# Mutations in a minibinder against a *Silvimonas* universal stress protein

The binder covers a patch of helices and loops on a *Silvimonas* universal stress protein, where leucine and phenylalanine side chains lie among arginines and other polar groups. All complexes described here are computed models, so every structure and binding outcome is a prediction rather than a measurement.

Target: MTTLLIPVDGSPHSLRAIERALAFKQQDQWTDLVILSVAPLLLGRTRGFFTTAQLNLLYERQTQEMQREAKAMLDKAGQPFNAMVVPGNTVDTILNVAADVGAAQIYMGTRGHGAAASLLLGSVANRVASLSDVPVTLVN

Starting binder: DEAEEELDDALEEFEEFREELGGDEIIEFLERIKKAAEKALYNYEDDDEDDEEDEEFVAAIRLFIAAVNIKIEEAKR

The two are predicted to dock like this:
């Protein structure tokens, strides 16, 4: 049994990571799939600007936007998966969840929403690849 | 740095005038806060230098803009 972890944020690169995983399923390269979205943290000094109801709606919308297309792709392919949404620092959370779910490998996009458009590799992808205890496949 | 100061200035201005605002004035202030955050985001994204702290701050600014939009939606209803 080999668990594949795919961080998804709704960006084109993260969706291509889903496509790559589906292609390799036919080759028995992995058996269980976890998709993970890391909810960014509000700037600490701005939290009191919003009501609890506003923050709950924000989280609901962010979760939906980050995972909606990835879930649709997996549902269309008939591929079972587990979905996780965890607030926190992106790199630390990806690495911690990989350990917690026993991921054998990570597929991730080379860039996400936060990366500068001129870069070939975003800093999150670079840090995860550098710090991971398991193989990391970077998908363009 | 400069982008963070612009956002901080907008938030400070809102807190100073918050108790004097009516419904339409609240929306106008929220739109100004949103524009200040969008300017800060644009300045960071237009910078050729990129590091891990900048990417985390960009994500935080994007989340803040989304939260301000929710607040504007509520004020309009």

The binder has 77 residues and three helices. Helices 1 and 2 meet target Phe49, while helix 3 runs from target Ser123 and Arg127 across Pro40, Leu42 and Phe50 to Gln54. Each mutant is made from and compared with the template, the best design so far. All mutations are in the binder.

## 1. L63M, A67M, V68M

L63M, A67M and V68M together are predicted to weaken binding greatly. In the template, these helix 3 residues cover a largely nonpolar surface including target Pro40, Leu42, Phe50 and Leu58. Three long methionines may crowd it, but the mutant has no reliable docked model in which to check.

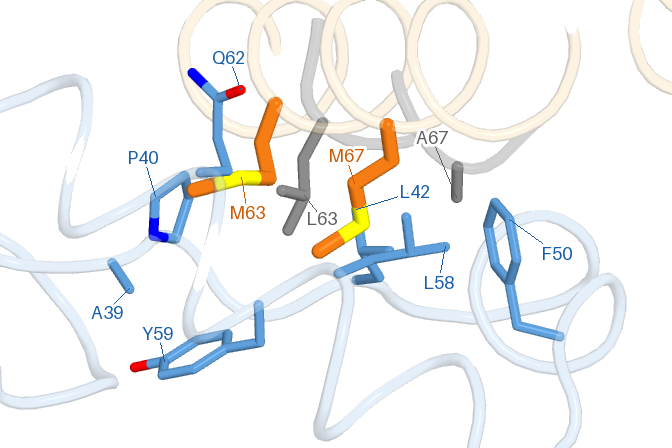
L63M and A67M near target Pro40, Leu42, Phe50 and Leu58, with old side chains gray, new ones orange and target residues blue. Throughout, dashed lines are the polar contacts of just the one model drawn; the description keeps to bonds found in a majority of the models.

## 2. F14I, D50L, E55H

Predicted affinity falls sharply with F14I, D50L and E55H. In the template, Phe14 rests on target Phe49, Asp50 touches target Leu119, and Glu55 hydrogen-bonds to target Ser123. Histidine may be a poor substitute for that carboxylate, though the mutant cannot be placed with confidence and the cause stays open.

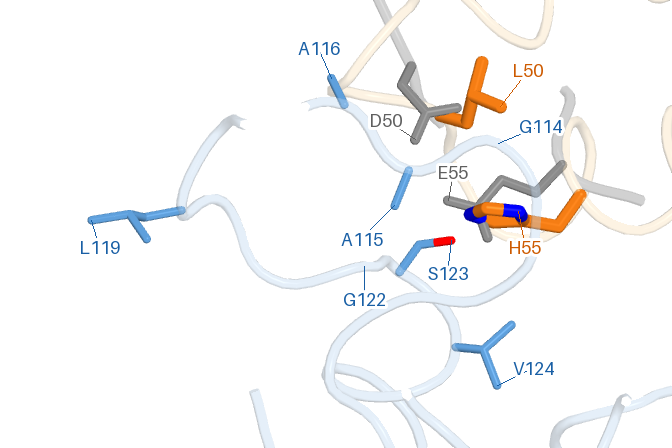
E55H and D50L near target Ala115, Leu119 and Ser123.

## 3. D8E

D8E is expected to enhance affinity. This helix 1 position trades a salt bridge with target Arg45 for a hydrogen bond to its backbone. Helix 1 gains contacts with target Leu43, Gly44 and Thr46, while binder Phe14, Leu30 and Ile33 leave target Phe49. The longer side chain may let the helix settle differently. D8E enters the template.

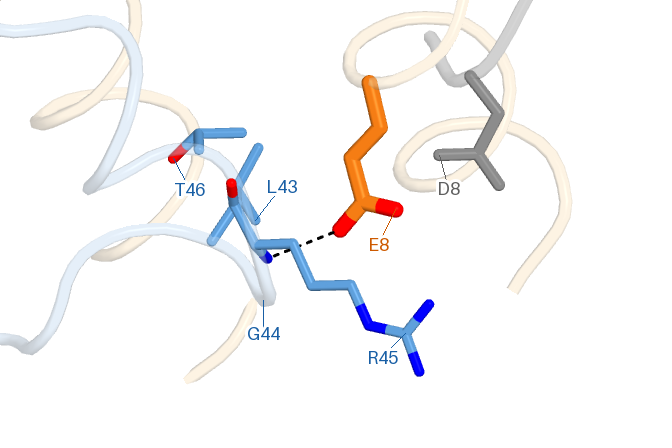
D8E beside target Gly44, Arg45 and Thr46.

## 4. A60M, L63Y, A67G

The combination of A60M, L63Y and A67G is predicted to strengthen binding. Position 60 shifts from target Leu43 to Leu42. Tyr63 keeps most of the leucine's partners, adding target Ala39 and losing Tyr59, while Gly67 only grazes target Phe50 and Leu58. Binder Phe14 and Leu30 return to target Phe49. Larger side chains at 60 and 63 plausibly fill the nonpolar surface better, although no mutation is isolated. All three are carried forward.

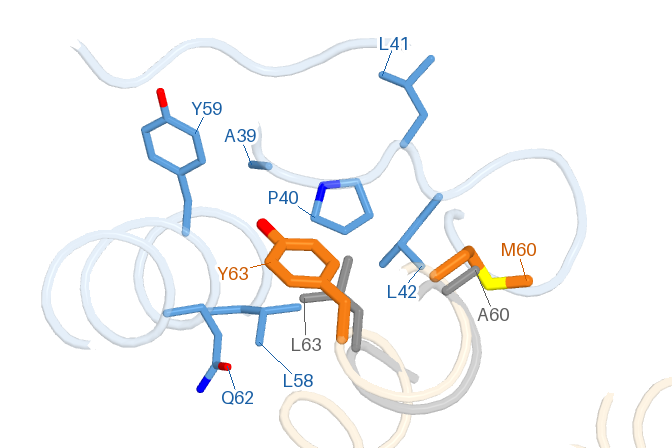
L63Y and A60M near target Ala39, Pro40, Leu42 and Leu58.

## 5. E52V, E56M, E73Q

E52V, E56M and E73Q are expected to hurt considerably. Each removes a charge from helix 3. Val52 still touches target Arg127 but forms no salt bridge, Met56 gives up hydrogen bonds to target Asn89 and Thr90, and Gln73 loses the pairing with target Arg61. These polar losses probably account for the decline, in unknown shares.

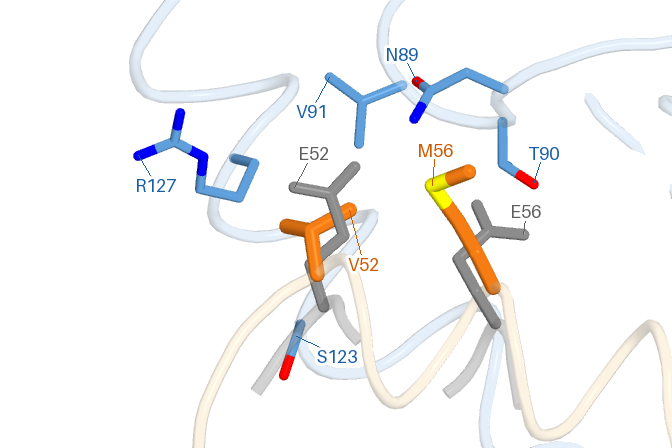
E52V and E56M near target Asn89, Thr90 and Arg127.

## 6. E12M, F17H, L30Y

Predicted affinity rises with E12M, F17H and L30Y. Met12 lies against target Arg45 and Tyr30 against target Phe49, as their predecessors did, and position 17 makes no lasting target contact in either form. Binder Val68 now reaches target Phe49 too. Aromatic packing by Tyr30 may contribute, but the contacts change too little to explain the gain. This mutant becomes the template.

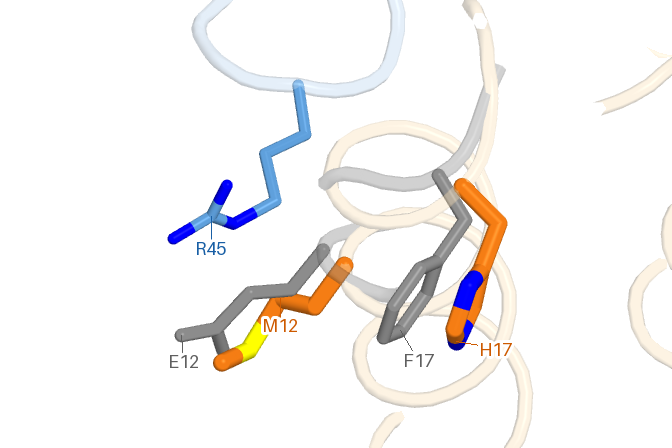
E12M and F17H, shown with target Arg45.

## 7. E52D, R62L, Y63V

The mutant carrying E52D, R62L and Y63V is predicted to bind more weakly. Asp52 preserves the salt bridge to target Arg127, and Leu62 loses only a marginal contact with target His113. Val63 retains target Pro40, Leu42, Leu58 and Gln62 but no longer reaches Ala39. Thinner coverage by the small valine is a plausible cause.

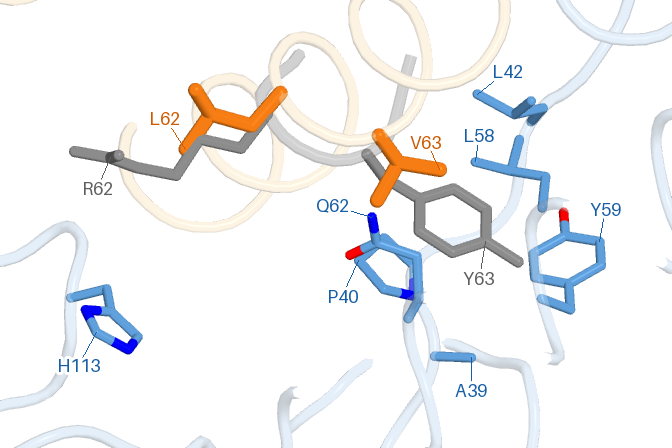
Y63V and R62L near target Ala39, Pro40, Leu42 and His113.

## 8. D50H, E52A, E74Q

A steep drop in predicted affinity follows D50H, E52A and E74Q. The template's three acids touch target Leu119, pair with target Arg127 and hydrogen-bond to target Gln54, respectively. No dependable complex emerges, so this mutant alone cannot show which change matters.

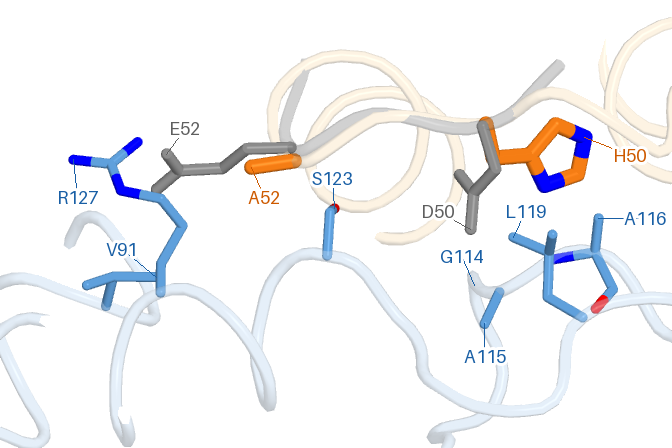
E52A and D50H overlaid on the template's pose, near target Leu119, Ser123 and Arg127.

## 9. E74Q

E74Q by itself is predicted to weaken binding severely. Glu74, near the end of helix 3, hydrogen-bonds to target Gln54, and the mutant has no convincing bound arrangement. Glutamine is similar in size and can also form hydrogen bonds, so the negative charge seems to matter. This mutation could suffice to explain mutant 8.

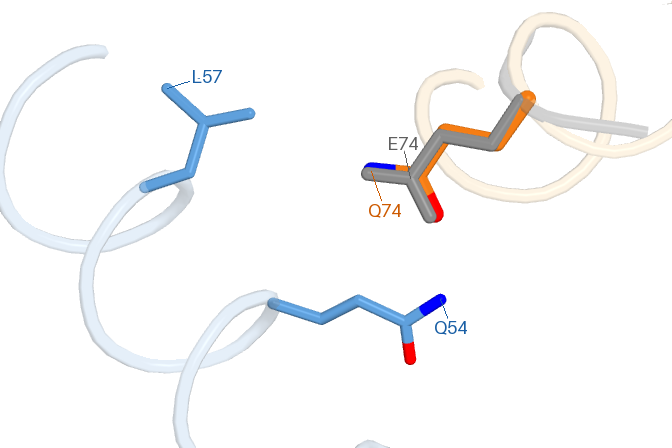
E74Q overlaid on the template's pose, beside target Gln54 and Leu57.

## 10. E55D, M60L, F64Y

E55D, M60L and F64Y are expected to reduce affinity. The shorter Asp55 keeps its hydrogen bonds to target Ser123, but exchanges the backbone of target Val124 for that of Gly112 and loses packing on Gly114 and Ala115. Leu60 touches target Pro40 instead of Leu42, while Tyr64 keeps the phenylalanine's partners. Reduced reach at 55 or 60 may be responsible, as may a hydroxyl in the nonpolar surroundings of 64.

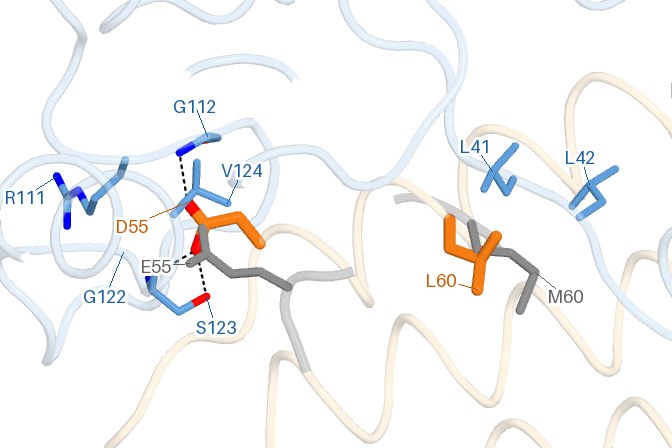
E55D and M60L near target Leu42, Gly112, Ser123 and Val124.

## 11. E52A

E52A alone leaves predicted affinity essentially unchanged, and the template stands. Ala52 loses the salt bridge to target Arg127 and contact with Val91, but keeps its backbone hydrogen bond to target Ser123. The bridge therefore appears dispensable, which shifts suspicion in mutant 5 toward positions 56 and 73.

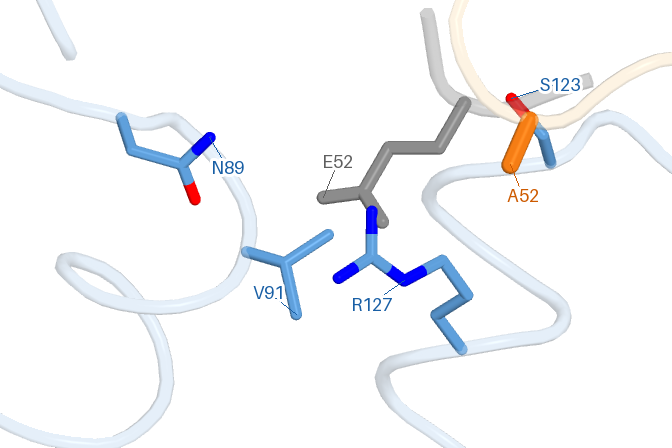
E52A near target Val91, Ser123 and Arg127.

## 12. E8D, V58I, N69D

E8D, V58I and N69D are predicted to be about neutral and are not kept. Glu8 by now forms a salt bridge with target Arg45, which Asp8 preserves with less packing. Ile58 touches target Gly114 as valine did, and position 69 has no stable target partner. Either acid seems workable at 8 in this background.

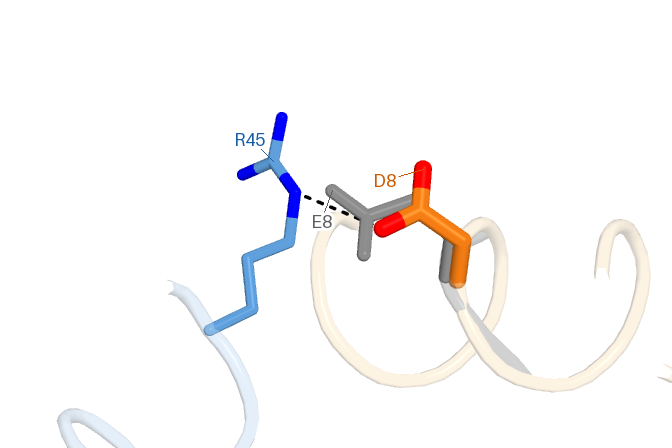
E8D beside target Arg45.

## 13. D50V, E56Q, G67Y, I70V

Together, D50V, E56Q, G67Y and I70V are expected to reduce affinity drastically. In the template, Asp50 touches target Leu119, Glu56 bonds to target Asn89 and Thr90, and Ile70 lies on target Leu57, Leu58 and Arg61. Gly67 faces target Phe50 and Leu58, where tyrosine may not fit, echoing A67M in mutant 1. Without a trustworthy pose, that remains conjecture.

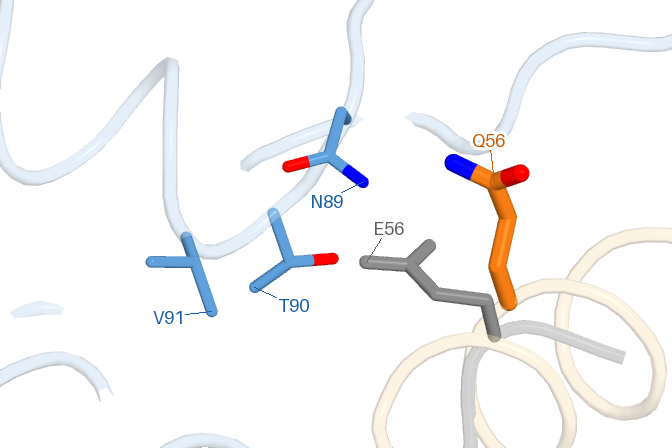
E56Q overlaid on the template's pose, near target Asn89 and Thr90.

## 14. E8D, D50H, E56D

Predicted binding holds roughly steady with E8D, D50H and E56D, so the template is retained. Asp8 still pairs with target Arg45, and His50 leaves target Leu119. Asp56 maintains hydrogen bonds to target Asn89 and Thr90 and adds a salt bridge to Arg127. A shorter acid apparently serves at 56, and the Leu119 contact looks expendable.

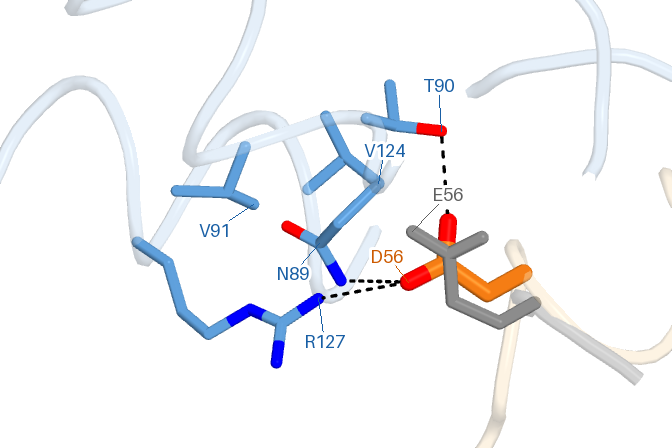
E56D near target Asn89, Thr90 and Arg127.

## 15. F29L, D50N, D51S, E52A

F29L, D50N, D51S and E52A are predicted to strengthen binding. Position 29 has no lasting target contact before or after. Asn50 leaves target Leu119 and makes a backbone hydrogen bond to target Ser123, replacing those from positions 51 and 52. Ala52 nestles against target Ser123, Val124 and Arg127, and binder Glu53 takes over the Arg127 salt bridge. Thinning this acidic cluster may help the loop settle. E52A alone was neutral, so the gain presumably needs at least one of its companions. All four join the template.

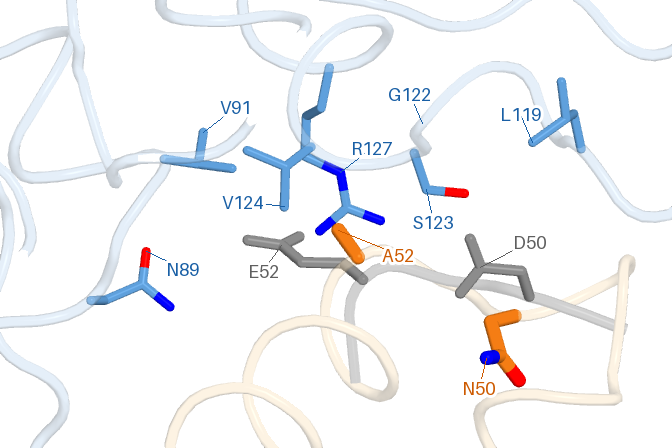
E52A and D50N near target Leu119, Ser123, Val124 and Arg127.

## 16. K35A, E56D, R77Q

K35A, E56D and R77Q make little difference to predicted affinity and are set aside. Position 35 has no persistent target contact, and Asp56 hydrogen-bonds to target Thr90, as glutamate did, and also to Asn89. Gln77 removes a positive charge near target Arg61 without evident net benefit, suggesting that any repulsion is minor.

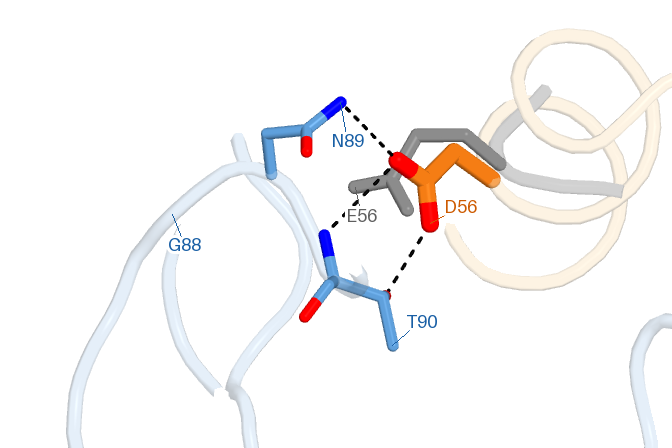
E56D near target Gly88, Asn89 and Thr90.

## 17. E8D, E56D, I72L

With E8D, E56D and I72L, expected affinity is comparable to that of the template, which stays. Asp8 keeps the salt bridge to target Arg45, Asp56 bonds to target Asn89 and Thr90, and neither residue at 72 engages the target steadily. Both acidic sites again seem tolerant of a shorter side chain.

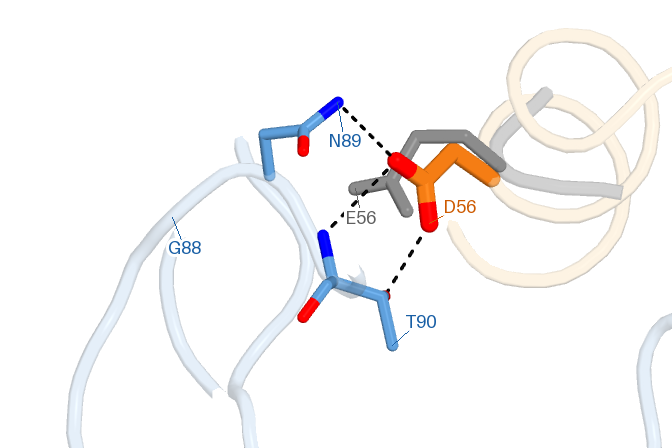
E56D beside target Asn89 and Thr90.

## The best design and what the target favors

Mutant 15 is the best design, incorporating the mutations of mutants 3, 4 and 6. Its interface is modeled with confidence, and it is predicted to bind far more strongly than the starting binder.

Final binder: DEAEEELEDALMEFEEHREELGGDEIIELYERIKKAAEKALYNYEDDDENSAEDEEFVAMIRYFIAGVNIKIEEAKR

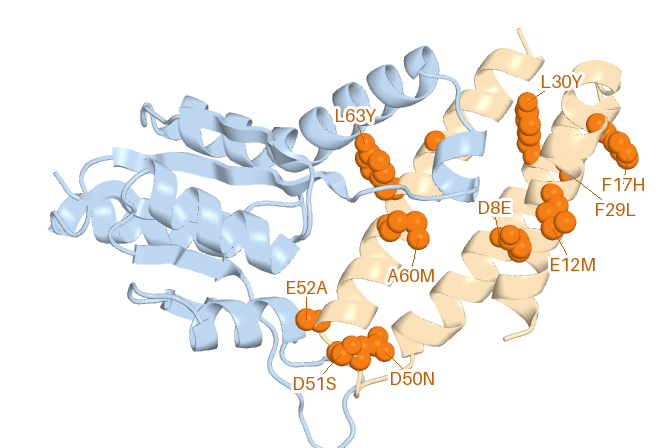
The whole final complex, with the target pale blue, the binder pale orange and side chains that differ from the start as orange spheres.

The predictions favor a nonpolar center. Binder Leu11, Phe14, Tyr30, Ile33 and Val68 surround target Phe49. Met60, Tyr63, Phe64 and Ile70 cover the surface formed by target Pro40, Leu42, Phe50 and Leu58, with large side chains apparently preferred at 60 and 63 and a small one at 67.

Around that center, the models favor acids facing polar target groups. Glu74, opposite target Gln54, has the clearest support, and binder Lys71 bonds to the same residue. Glu55 engages the backbone of target Ser123 and Val124, while Glu53 and Glu73 pair with target Arg127 and Arg61. Either glutamate or aspartate suits position 56, facing target Asn89 and Thr90, and, in the later templates, position 8, facing target Arg45. Positions 50 to 52 need no charge.

The main change to avoid is glutamine at 74. On weaker evidence from combined mutations, the predictions also disfavor bulk at 67, smaller residues at 55, 60 or 63, and loss of the acid at 55, 56 or 73.